Substitutions in a minibinder against killer cell lectin-like receptor subfamily F member 1

The target was killer cell lectin-like receptor subfamily F member 1 from Percomorphaceae.

Target sequence: MMWSLLFMSLISLMLIPENRTWLDSLIYCRDHNMDLAYIHDNETQVWAELELQNSTSPFVWLGLHYTCTLGFWFWVGGHPLQYKNWDPNEKGANECDMSVAINKDNQYWYSKPDNETFNFMCII

Starting minibinder sequence: MRKFLNQYTLDELEREISEATTLAAFINLFLIAKFGKFPKSPKARIKRLIFKAKDRIIAKENQ

Predicted structure:
């Protein structure tokens, strides 16, 4: 029972060990019938931390995005930002078109310019 | 079977934006409008539809 639940949760997140911009990461996930990773609670964050061990980049793209046009952070799947795991010193978006990457070593969230290239995480 | 950014023709996209009622639908259409490529450049009309939909949907979500 417990092993089966853990295995099913692990299958829902998939690290892609290829460095891409945030947009190219989103396109990859969606063109493969997935989405960029959505982390809505601490349990999901813990599973993402396990997937991070497969990363070859220091940051990994998530599906959290900010654009000046909308003026707020949002998950690309259409969920408002509620659960947060920002680094305590993170100041949020300081430019238009920022996205969130999770740090492999400390698992905190950082805002990064969309054009940086990192590994990314999809969710089924 | 259509790929993410090629889900809609221009006319389909404009209709979907005008009819969107949920945050999830709006966000999906916004991303397609922002990053998609289209045969014509419909900047002003699509931009107006996006802002109308944002006001309609975001105001509803905050109430």
């Amino acid at each position: 029972m417990m092993w089966s639940l853990l295995f099913m949760s692990l299958i829902s997140l998939m690290l892609i060990p290829e460095n891409r911009t945030w947009l190219d990461s989103l396109i990859y996930c969606r063109d493969h019938n997935m989405d960029l990773a959505y982390i809505h609670d601490n349990e999901t964050q813990v599973w993402a931390e396990l997937e991070l061990q497969n990363s070859t980049s220091p940051f990994v793209w998530l599906g959290l995005h900010y654009t000046c046009t909308l003026g707020f952070w949002f998950w690309v799947g259409g969920h408002p930002l509620q659960y947060k795991n920002w680094d305590p010193n993170e100041k949020g978006a300081n430019e238009c078109d920022m996205s969130v990457a999770i740090n492999k070593d400390n698992q905190y969230w950082y805002s990064k310019p969309d054009n940086e290239t990192f590994n990314f995480m999809c969710i089924i | 079977m259509r790929k993410f950014l090629n889900q809609y023709t221009l006319d389909e996209l404009e209709r979907e934006i005008s009819e969107a009622t949920t945050l999830a639908a709006f966000i999906n259409l916004f991303l397609i409008a922002k990053f998609g490529k289209f045969p014509k450049s419909p900047k002003a009309r699509i931009k107006r539809l996006i802002f109308k939909a944002k006001d309609r949907i975001i105001a509803k979500e905050n109430q």

All structures and outcomes were predicted rather than measured, and real binding may differ.

The binder substitution F4Y was predicted to be neutral, so the starting design remained the template. Either ring at this loop position lay against target L26, I27 and R30, with a backbone hydrogen bond to D31. Tyrosine added a hydrogen bond to target R30, without evident gain.

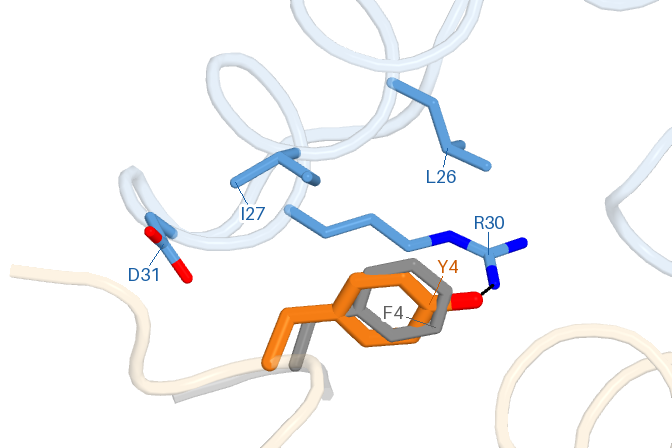
F4Y with target L26, I27, R30 and D31, showing the old side chain in gray, the new one in orange and target residues in blue. Each close-up shows one of several predicted models, with close polar atoms joined by dashes; the discussion ignores those that don't recur across predictions.

I27Y, in helix 2, was disfavored by the calculation. Isoleucine had touched target F74, V76 and G78, whereas tyrosine exchanged V76 for F72. Contacts elsewhere also disappeared, including that of binder F35 with target W22, suggesting that the larger ring shifted the binder's seating.

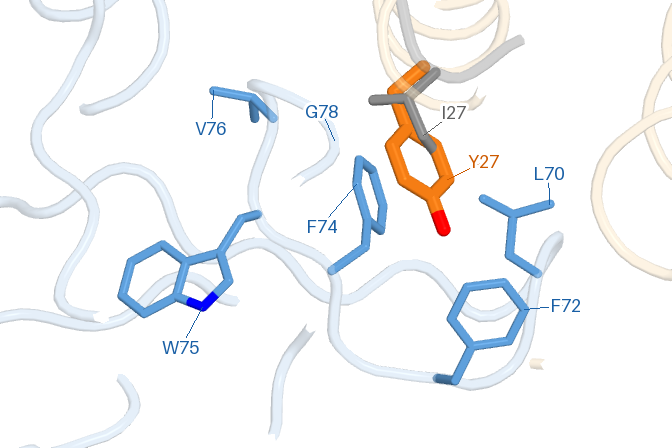
I27Y with target F72, F74, V76 and G78.

L31A, also in helix 2, was predicted to be strongly deleterious. Leucine had rested on target V76, and with alanine the binder could no longer be placed reliably. A methyl group was probably too small to fill this hydrophobic site.

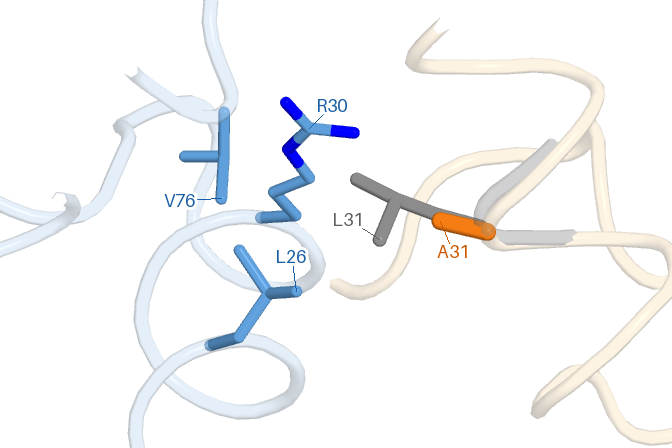
L31A superimposed on the template's pose, with target L26, R30 and V76.

With L31V, the modelled interaction became weaker. Valine retained the contact with target V76, but binder F4 lost target L26, I27 and D31 and met N33 instead. The shorter, beta-branched side chain may have seated the helix differently and displaced the loop.

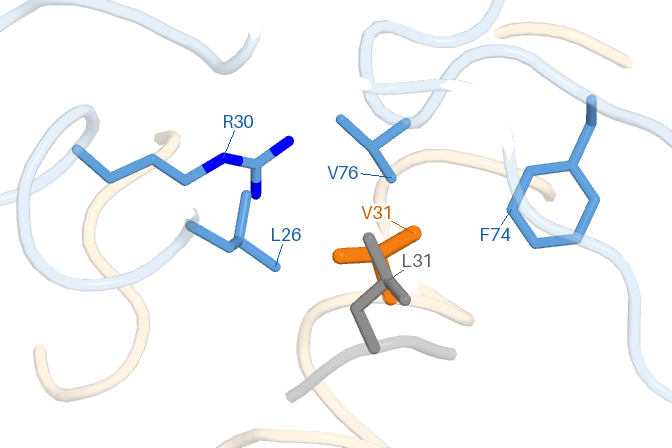
L31V with target L26, R30, F74 and V76.

F4M was strongly disfavored by the calculation. Methionine kept only the contact with target R30, giving up L26, I27 and the backbone hydrogen bond to D31. Since tyrosine had been tolerated, this stretch of target helix appeared to need a flat aromatic ring, beyond hydrophobicity alone.

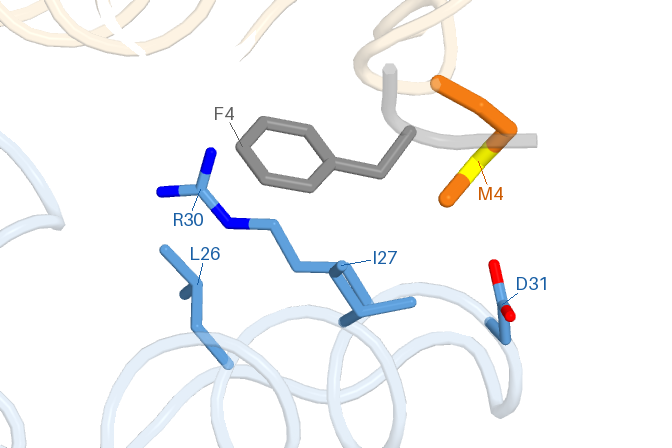
F4M with target L26, I27, R30 and D31.

L31M weakened the modelled interaction. Methionine reached target W22 and F74 but left V76, against which leucine had packed. Together with the alanine and valine variants, this suggested that both the length and the branching of leucine suited the site.

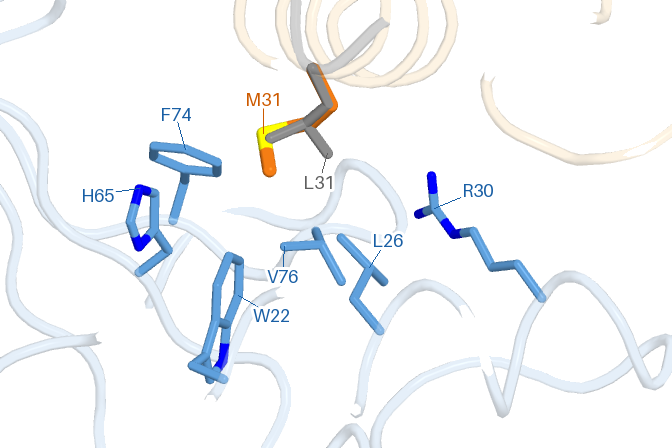
L31M with target W22, F74 and V76.

P42E, in a binder loop, was predicted to be beneficial, and this variant became the template. Neither residue made a persistent target contact, and the hydrogen bond from binder K54 to the backbone of target L70 was lost. Glutamate adds charge and frees the backbone from proline's constraint, but the contacts did not explain the gain.

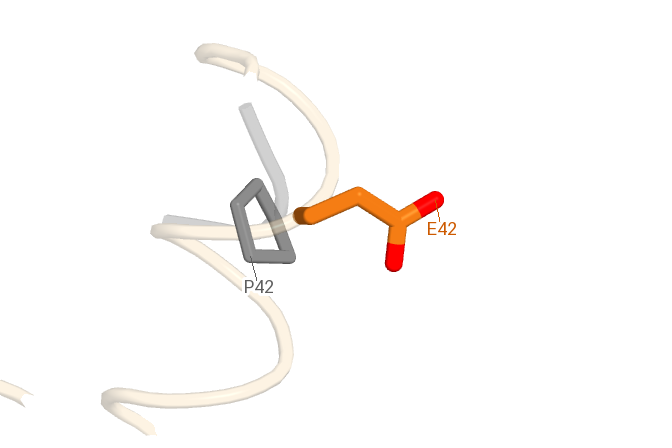
P42E, with no target residue near enough to draw.

T22D was predicted to be deleterious relative to the new template. This loop position had no lasting target contact before or after. Binder R2 gained a salt bridge to target D24 and contact with target I27, which binder F4 no longer touched. Poorer seating of F4 may have outweighed the gains, although the link to position 22 was unclear.

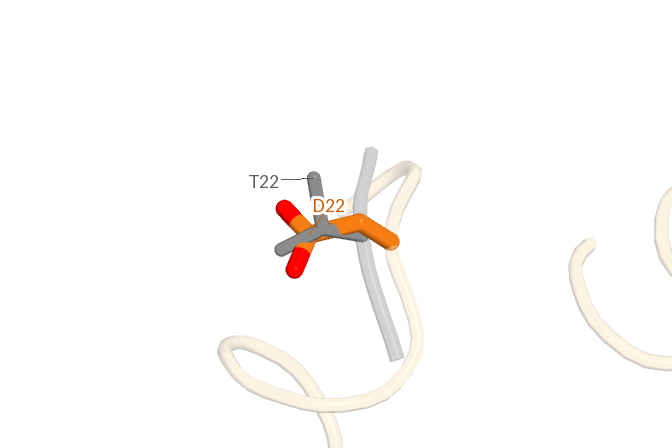
T22D, with no target residue close enough to show.

The calculation favored I46R, in helix 3, and it was carried forward alongside P42E. Neither isoleucine nor arginine engaged the target steadily. Binder K54 and I57 gained packing against target T69 and L70, respectively, while binder F26 lost target L70 and binder I27 lost target G78. The benefit may have been indirect, with helix 3 settling closer to the target loop.

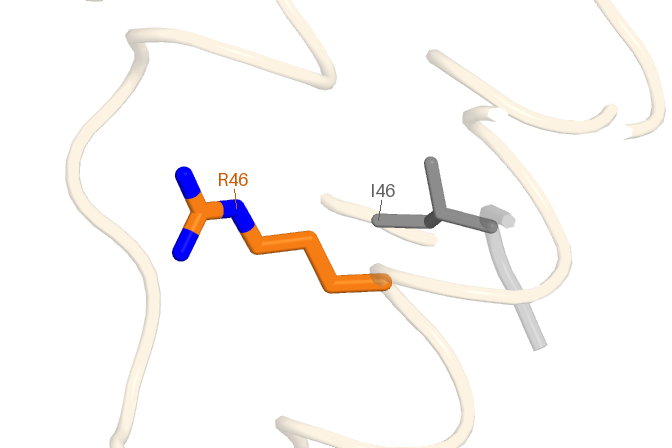
I46R, with no target residue within drawing range.

F30V, in helix 2, gave a weaker modelled interaction than the P42E+I46R template. Phenylalanine had spanned target T67, T69 and L70, but valine reached only L70. The recently gained packing of binder K54 and I57 also disappeared. New contacts, including binder I50 with target T69, apparently could not replace the broad coverage of the ring.

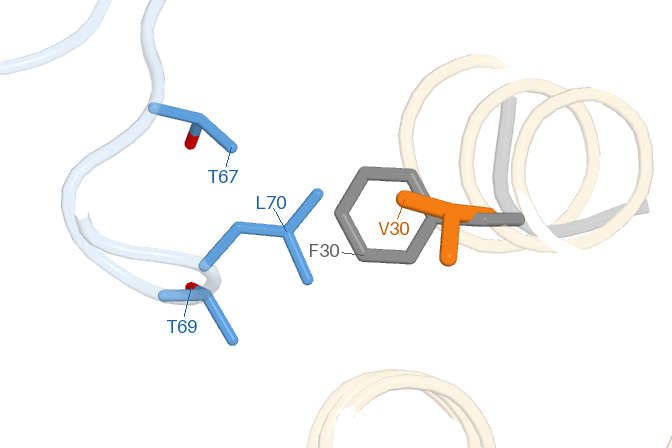
F30V with target T67, T69 and L70.

L5I, in the N-terminal loop, was disfavored by the calculation. Isoleucine kept leucine's contact with target I27 and added target L23. However, binder F4 lost its backbone hydrogen bond to target D31, and binder R2, while forming a salt bridge with target D35, approached the like-charged target R30. These changes plausibly cost more than the added contacts returned.

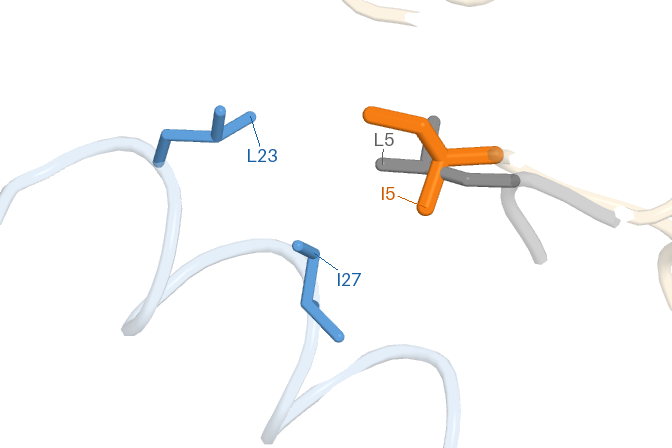
L5I with target L23 and I27.

F51H, in helix 3, was predicted to be neutral and was not retained. Histidine only grazed target T69, where phenylalanine had packed, and binder I58 lost contact with target F72. Close packing at position 51 therefore seemed to contribute little.

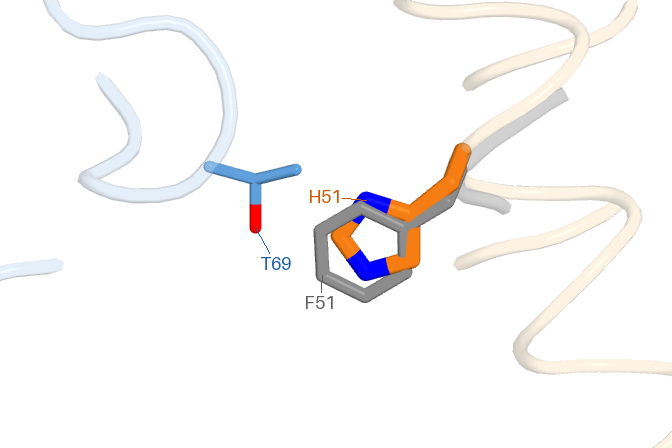
F51H with target T69.

F51Y left the modelled interaction essentially unchanged, and the template was kept. Tyrosine lay against target T69 as phenylalanine had, and its hydroxyl found no hydrogen-bonding partner on the target.

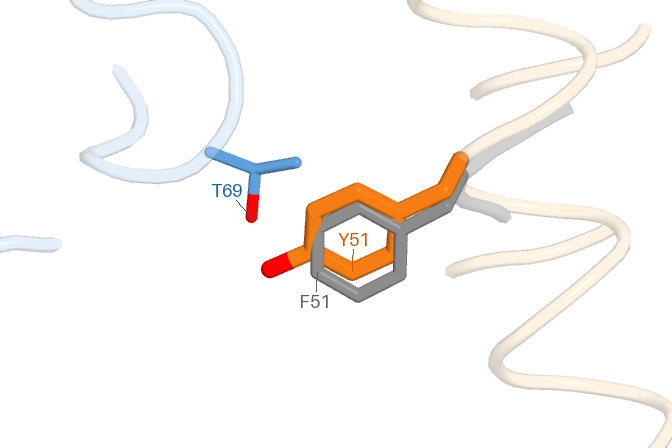
F51Y with target T69.

With F35L, in helix 2, the modelled interaction grew weaker. Phenylalanine had touched target W22 and L23, whereas leucine retained only L23. The backbone hydrogen bond between binder F4 and target D31 was also lost. The smaller aliphatic side chain probably lacked the reach to meet the tryptophan.

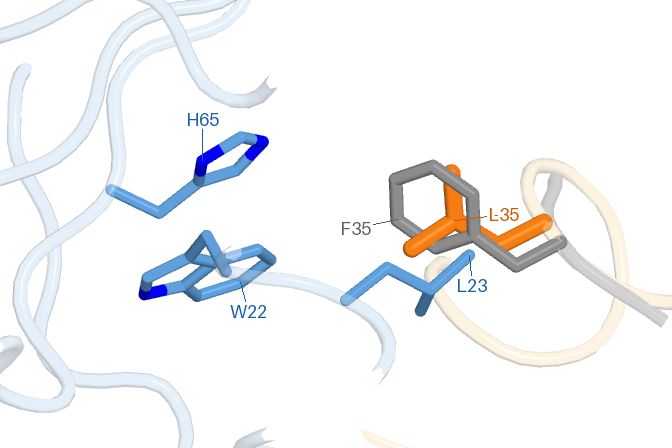
F35L with target W22, L23 and H65.

S18D, in helix 1, was neither favored nor disfavored by the calculation and was not adopted. Neither serine nor aspartate held a target contact, consistent with a position tolerant of added charge. Binder I58 lost target F72, again without apparent cost.

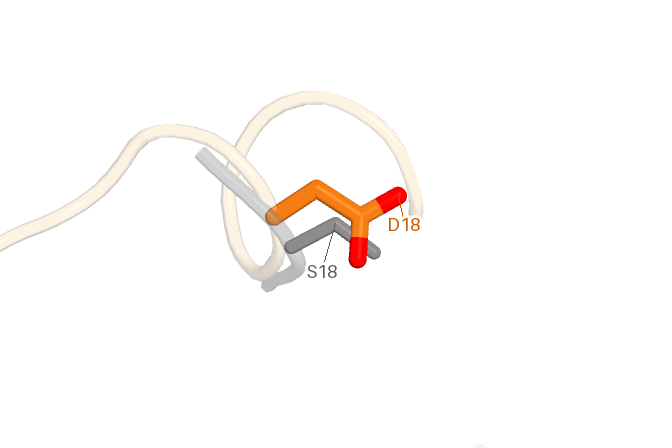
S18D, with no target residue near enough to include.

K34R, in helix 2, was predicted to be neutral, leaving lysine in the template. Arginine reproduced both the hydrogen bond to target T67 and the salt bridge with target D97, suggesting that either long, positively charged side chain could serve.

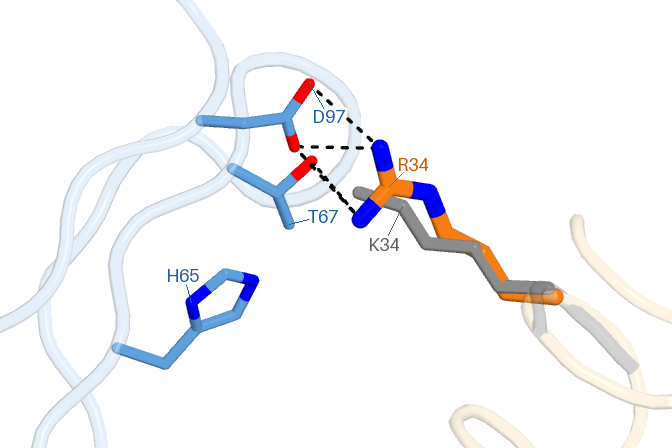
K34R with target H65, T67 and D97.

The best design overall was P42E+I46R. The calculation strongly favored it over the starting design, and its interface was predicted with confidence.

Final minibinder sequence: MRKFLNQYTLDELEREISEATTLAAFINLFLIAKFGKFPKSEKARRKRLIFKAKDRIIAKENQ

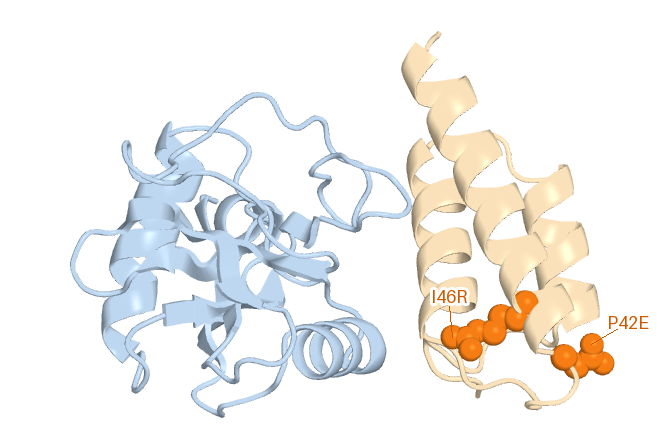
The final complex, with the target in pale blue, the binder in pale orange and the P42E+I46R side chains as orange spheres.

Taken together, the predictions favored a largely hydrophobic interface carried by binder helix 2 and the N-terminal loop. In the loop, they favored an aromatic ring at position 4, against target L26, I27 and R30, and leucine over isoleucine at position 5. In helix 2, they favored isoleucine at 27 and leucine at 31 against target F74 and V76, phenylalanine at 30 across target T67, T69 and L70, and phenylalanine at 35 against target W22 and L23. Lysine or arginine at binder position 34 paired with target D97, and binder N28, which was never varied, formed a hydrogen bond with target R30.

Helix 3 lay along target T69, L70 and F72, and its position 51 accepted phenylalanine, tyrosine or histidine. The predicted gains came from glutamate at 42 and arginine at 46, both outside the contact surface, although charge away from the interface was neutral at 18 and deleterious at 22. The predictions argued against shrinking or reshaping binder L31, enlarging binder I27 to tyrosine, or replacing the rings at binder positions 4, 30 and 35 with aliphatic side chains.